# Mutations in a minibinder against an RxLR effector protein

Target, an RxLR effector protein: MSVLKRLIGSNTSKPKHPIAPGAQDFIDGKKDTLTFADVDPEGAALFQGFQKAMVLKKEGKFREAETLLLKSTNPSSIYKGHYKELFKIWRKHNRDELKANKFEDVESRVLNMIRLDEEMIKTMLLYWGGQQKRKLPSDYFDKDRNILISDAKALKKAAESLGNKNNVVLAEKLLKKFKTL

Starting binder: MWRHKFRVEIDGEIYYISVIAPDKLKTAEELKAIFYEVLDFLRDLGLVPEKVELVLVEEDEDLN

Here is the predicted structure of the unmutated complex.
Amino acid sequence: MSVLKRLIGSNTSKPKHPIAPGAQDFIDGKKDTLTFADVDPEGAALFQGFQKAMVLKKEGKFREAETLLLKSTNPSSIYKGHYKELFKIWRKHNRDELKANKFEDVESRVLNMIRLDEEMIKTMLLYWGGQQKRKLPSDYFDKDRNILISDAKALKKAAESLGNKNNVVLAEKLLKKFKTL
Amino acid sequence: MWRHKFRVEIDGEIYYISVIAPDKLKTAEELKAIFYEVLDFLRDLGLVPEKVELVLVEEDEDLN
């Protein structure tokens, strides 16, 4: 239980995050609608960054979108959508850069994706498995397994090309791990 | 059962999504959680909303 306190709700009698005034007004019947900013102003601000990044992505401005998505993600969030879109852009960069024999950023992106994905999965499992009765979609991890194998292959190729032997070993360990999931 | 009805704007079109619960949700943390459930649902469908608002909370006996 103590491990789950930060993700799902507090065991404390007074929340560390006081109720936003708009949320209380809705609860009291003083306003007819409740916005995302009313319940989570910080999360709403991050979501605005996400929305802008998606516009930039549609315009083909993938580097600008990447920067904004990175600023807008929060590993402690129960929200996997931000990571999903950031990783799609990073995988596009990786594919393009591998074809162009450019390896420096590919290695870094894969290492960051692995770390962030593990943190996001932990957050999701703690929230949904520890507090909520809802279950994840039945195919949630199947797609992630194949994607993880693809990422590890990209890491291996980039690390081999850069001469980064420790990261080659890491990539090989990850491939063995993900193929046995 | 209680319906918590969201108005969602996607590409200029209006949609309604409901989160059904056995009790009326009354705390900011409960309300926050169902916002994230709606956002997560839309993301899994590949949809990026422009606006998400909770616009109606009502008891719906037909959902029992």

All structures and outcomes here are computed predictions, untested by experiment.

## Trial 1: Y to Q at position 36, E to Q at position 50

I'd call this pair a heavy loser for predicted binding. Binder Y36 originally lies against target F36, I78 and Y79 and hydrogen-bonds to target D40, while binder E50 makes a backbone hydrogen bond to target Q51. The variant cannot be placed reliably. Losing the aromatic ring is the likelier cause, though neither mutation is tested alone.

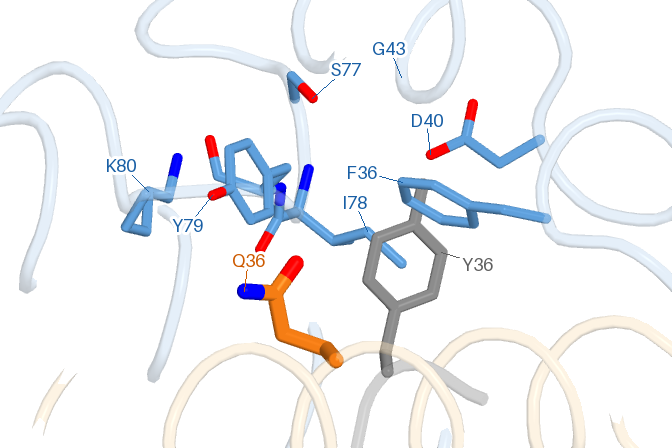
Y to Q at position 36, with the old side chain gray, the new one orange, and target residues including F36, D40, I78 and Y79 blue. Here and below, any dashes link polar atoms that lie close in one sampled model; only those that persist from model to model count as bonds in the text.

## Trial 2: E to L at position 37, E to R at position 53

Upon these mutations, the complex is predicted to form less readily. Binder E37 touches target W128 and forms a salt bridge with target R134, whereas leucine finds no lasting partner. Binder R53 settles against target T33 and T35, apparently without compensating.

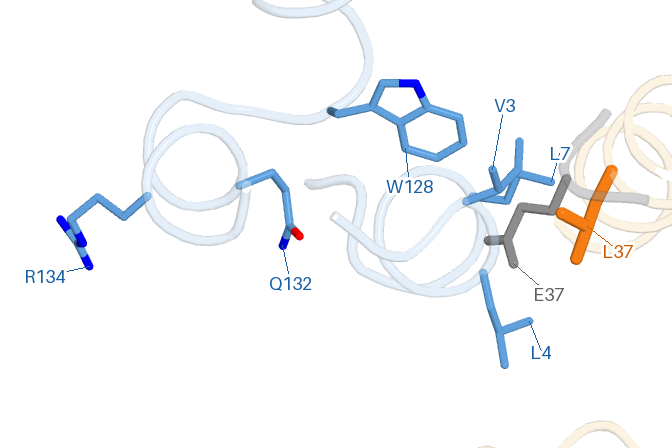
E to L at position 37, with target W128, Q132 and R134.

## Trial 3: K to R at position 51, L to V at position 54

These mutations make predicted binding much weaker. Binder K51 has no stable contact, but binder L54 rests on target F26 and L34 and pairs with the latter's backbone. No dependable pose remains, perhaps because valine is too short for this hydrophobic patch.

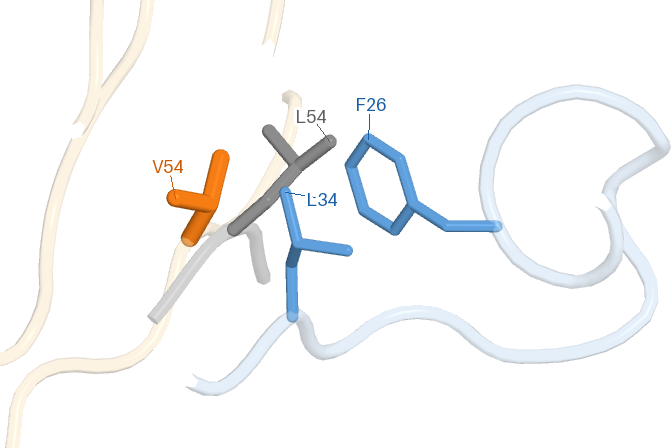
L to V at position 54, with target F26 and L34.

## Trial 4: V to E at position 19, P to Q at position 49

The computed verdict on this variant is an impaired binder. Binder P49 sits against target F47 and makes a backbone hydrogen bond to target Q51. Glutamine only grazes target Q51 and V55, and the pose shifts. Binder position 19 has no persistent contact before or after, so any effect there is probably indirect.

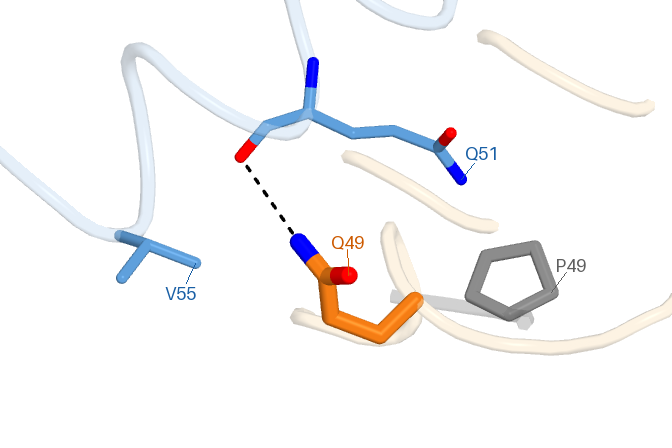
P to Q at position 49, with target Q51 and V55 and the old binder laid onto the new pose.

## Trial 5: Y to R at position 36, E to P at position 37

Predicted binding after these mutations is sharply reduced. The binder gives up both the ring lying on target F36, I78 and Y79 and the acid paired with target R134, and no credible complex emerges. Proline may also distort the binder's helix.

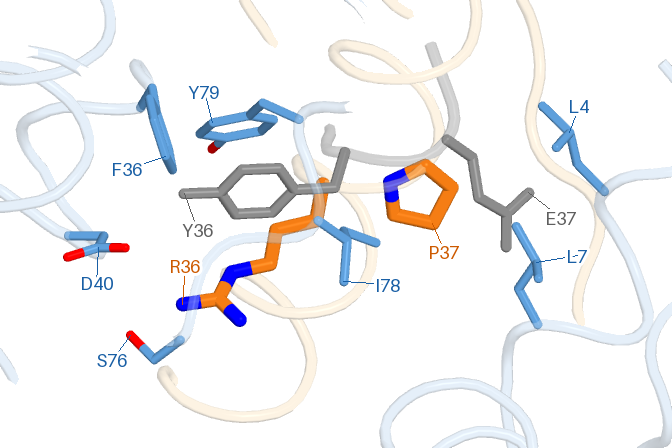
Y to R at position 36 and E to P at position 37, with target F36, D40, I78 and Y79.

## Trial 6: F to S at position 35, L to M at position 39

I'd call this combination a severe loser for modelled binding. Binder F35 covers target L34, T35, F36 and V39, and binder L39 meets target F36, F47 and Y79. The variant's placement is uncertain. Small, polar serine probably cannot replace the phenyl ring, while methionine's share is unknown.

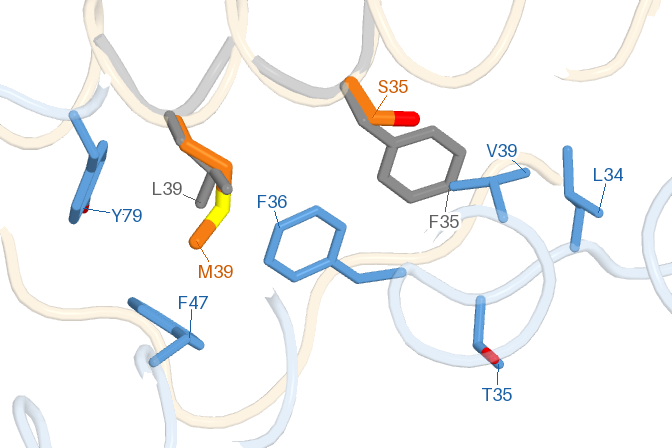
F to S at position 35 and L to M at position 39, with target L34, F36, V39, F47 and Y79.

## Trial 7: L to S at position 39, D to E at position 40

Upon this change, the complex is expected to form far less readily. Binder D40 only brushes target Y79 and K80, whereas binder L39 fits among target F36, F47 and Y79. A hydroxyl suits that aromatic cluster poorly, which may explain the lack of a reliable pose.

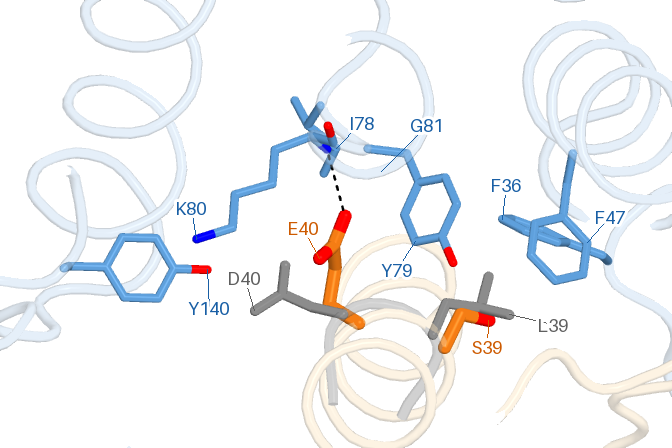
L to S at position 39 and D to E at position 40, with target F36, F47, Y79 and K80.

## Trial 8: V to I at position 48, E to D at position 50

This pair makes predicted binding stronger, and the variant replaces the starting design as the running best. Binder I48 still touches target F50 and M54, perhaps fitting them better with its extra carbon, and binder D50 keeps the backbone hydrogen bond to target Q51.

Nearby, binder L56 gains contact with target F26 and a backbone pairing with target D32, although binder L54 loses its packing. The benefit cannot be assigned to either mutation.

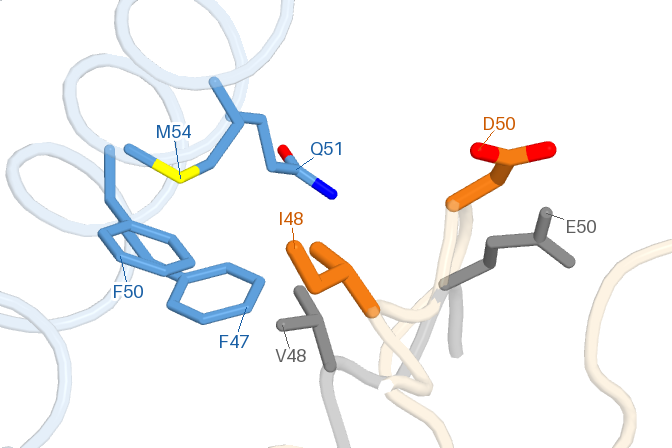
V to I at position 48 and E to D at position 50, with target F47, F50, Q51 and M54.

## Trial 9: V to L at position 19, L to G at position 31

The predicted verdict is a greatly impaired binder relative to the running best. Binder V19 makes no regular contact, but binder L31 nestles against target F26, I27 and L34. Glycine removes that side chain and may loosen the helix, plausibly explaining why no convincing pose is found.

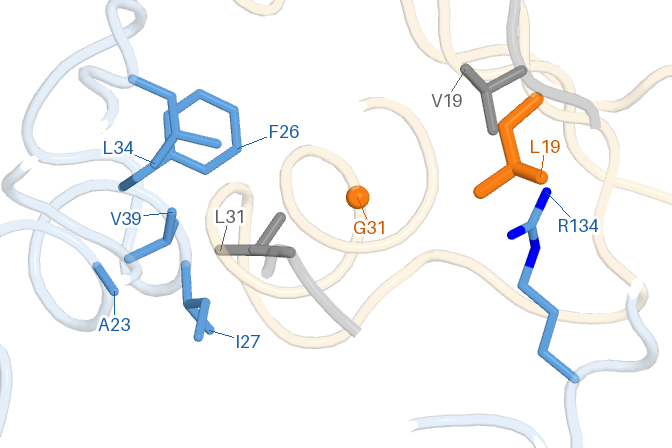
L to G at position 31 and V to L at position 19, laid onto the earlier pose, with target F26, I27 and L34.

## Trial 10: E to D at position 30, Y to E at position 36, D to A at position 50

Modelled binding after these mutations is greatly reduced. Beforehand, binder E30 skims target Q132, binder Y36 hydrogen-bonds to target D40, and binder D50 has a backbone bond to target Q51. The variant has no trustworthy pose. Glutamate at position 36 removes the ring and may repel target D40.

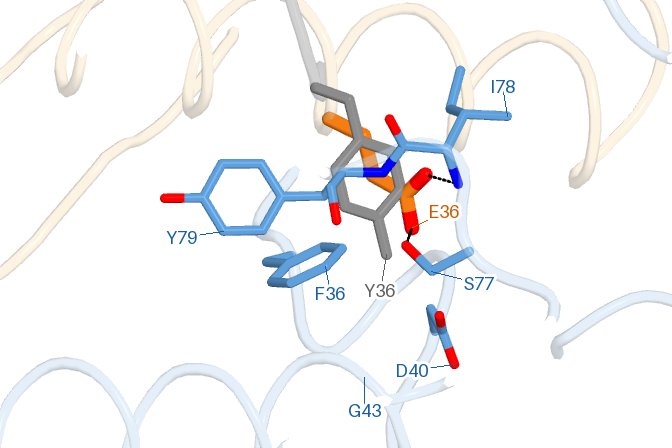
Y to E at position 36, with target F36, D40, I78 and Y79.

## Trial 11: P to V at position 49, L to V at position 56

I'd call this pair a major loser for predicted binding. Binder V49 keeps the backbone hydrogen bond to target Q51 but lacks proline's contact with target F47. Binder V56 loses both the packing against target F26 and the pairing with target D32. Binder I48 also leaves target F50, suggesting that loop and strand loosen together.

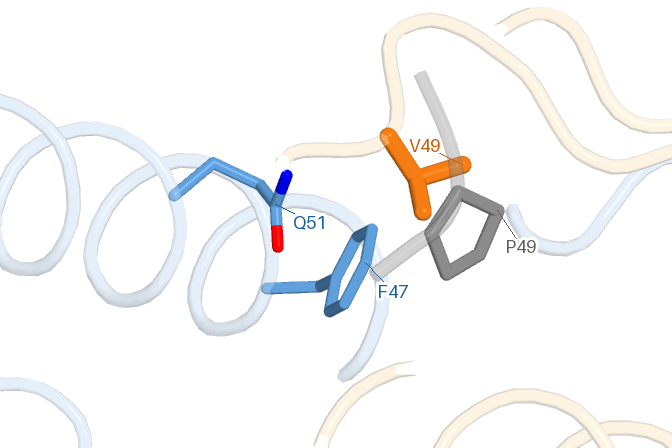
P to V at position 49, with target F47 and Q51.

## Trial 12: F to I at position 35, Y to I at position 36, L to W at position 54

Upon these mutations, the modelled complex forms far less readily. The binder loses two rings that touch target F36, along with tyrosine's hydrogen bond to target D40. Tryptophan may also crowd the backbone pairing with target L34. Hydrophobicity alone seems insufficient, though there is no secure pose to inspect.

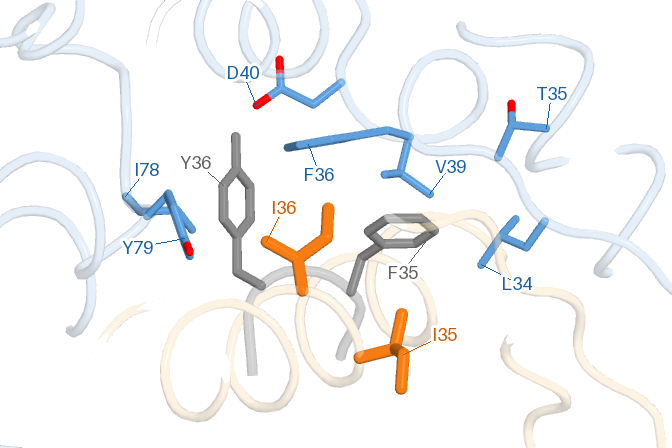
F to I at position 35 and Y to I at position 36, laid onto the earlier pose, with target F36, V39, D40 and Y79.

## Trial 13: D to R at position 40, E to A at position 53

These mutations make computed binding far weaker. In the running best, binder D40 touches target Y79 and K80 and hydrogen-bonds to target Y140, while binder E53 lies on target T33 and T35. The variant cannot be positioned with confidence. Arginine may repel target K80, and alanine offers less packing surface.

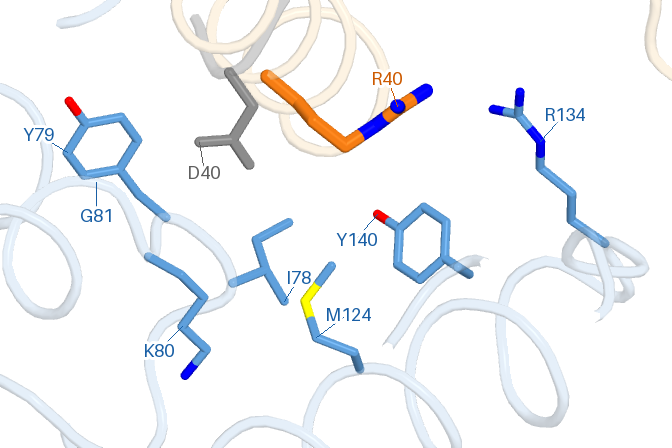
D to R at position 40, with target Y79, K80, R134 and Y140.

## Trial 14: P to D at position 22, E to N at position 30

The modelled verdict here is an impaired binder. Binder P22 and E30 have only glancing contact with target R134 and Q132, respectively, and their replacements hold none consistently. Binder V55 leaves target T33, while binder E37 gains contact with target R134. These small changes do not clearly explain the result.

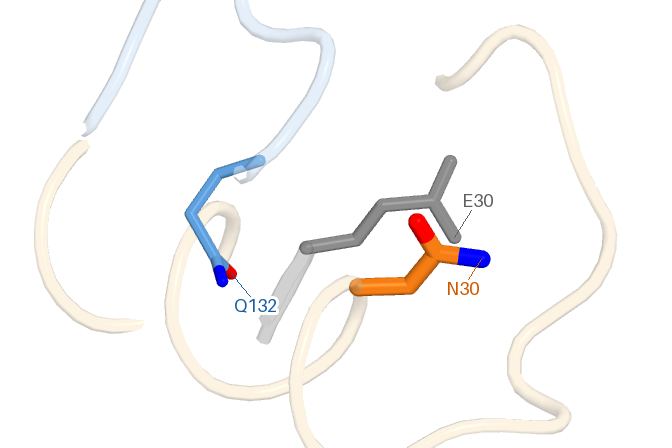
E to N at position 30, with target Q132.

## Trial 15: E to D at position 37, R to H at position 43

Predicted binding after these mutations is improved, and both join the running best. Binder E37 by now only grazes target P137 and Y140, whereas the shorter D37 restores a salt bridge with target R134.

Binder R43 pairs with target E85 but lies near the like charges of target K84 and K88. Histidine, mostly neutral, rests on target G81, K84 and E85 and hydrogen-bonds to the last. The restored bridge, reduced repulsion or both could account for the gain.

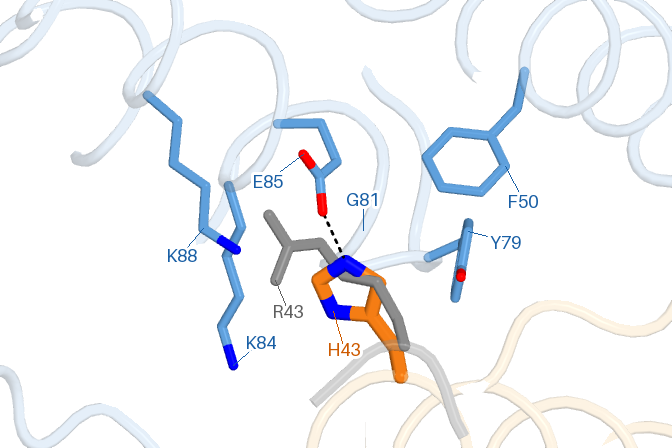
R to H at position 43, with target G81, K84, E85 and K88.

## Trial 16: L to M at position 31, A to I at position 33, E to N at position 53

I'd call this trio a loser for predicted binding. Binder M31 retains leucine's contacts with target F26, I27 and L34, and binder I33 adds target R134 to alanine's contact with target W128. Binder N53 keeps target T33 but loses target T35. With so little lost, the contacts leave the outcome largely unexplained.

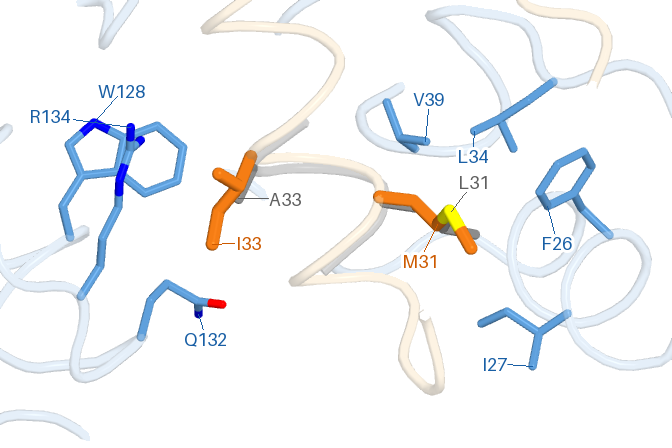
L to M at position 31 and A to I at position 33, with target F26, I27, L34, W128 and R134.

## Trial 17: Y to L at position 16, E to A at position 29, D to T at position 50

Upon these mutations, the complex is predicted to form more readily, and all three are kept. Binder L16 gives up tyrosine's contact with target M1, and binder A29 loses glutamate's hydrogen bond to target Q132. Binder T50, like the aspartate just before it, only brushes target Q51.

The gain may be indirect: binder L54 again packs against target F26 and L34, although binder V52 loses its packing and backbone pairing with target F36.

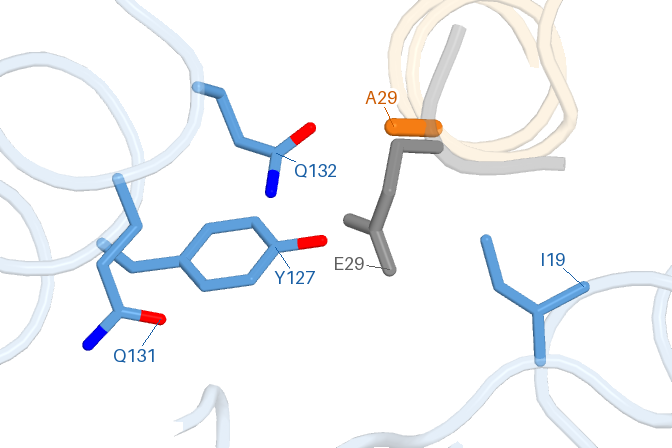
E to A at position 29, with target I19 and Q132.

## The final design and what the target favors

The overall best design combines the mutations of trials 8, 15 and 17. It has a confidently modelled interface and is predicted to bind far better than the starting design.

Final binder: MWRHKFRVEIDGEIYLISVIAPDKLKTAAELKAIFYDVLDFLHDLGLIPTKVELVLVEEDEDLN

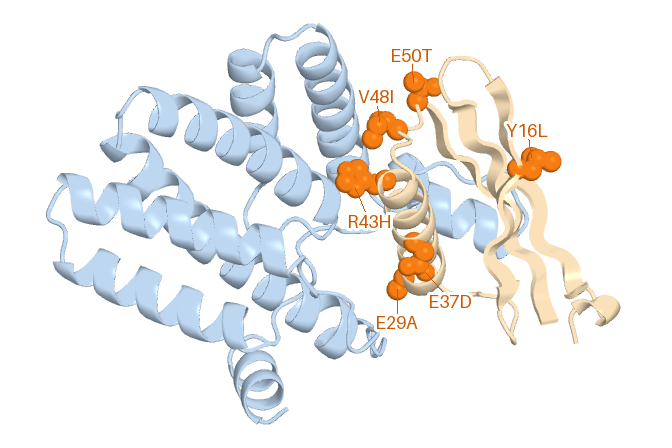
The whole final complex, with the target pale blue, the binder pale orange, and side chains that differ from the start as orange spheres.

The predictions favor a hydrophobic face on the binder's helix: L31 against target F26, I27 and L34, F35 against target F36 and V39, and L39 among target F36, F47 and Y79. Binder Y36 combines aromatic packing with a hydrogen bond to target D40, and every variant replacing it fares far worse.

Around this core, they favor complementary polar groups. Binder K32 pairs with target D40, and binder D37, D40 and D44 meet target R134, Y140 and K84, respectively. Histidine appears to suit binder position 43, where the target presents mixed charges. Beyond the helix, binder I48 and P49 cover target F47, F50 and M54, while binder L54 supplies both packing and backbone pairing at target L34.

Because mutations always come in groups, these individual preferences are inferences. The predictions argue against small or polar replacements on the hydrophobic face, proline or glycine within the helix, removing the acids at binder positions 37 and 40, replacing binder P49, and shortening binder L54 or L56.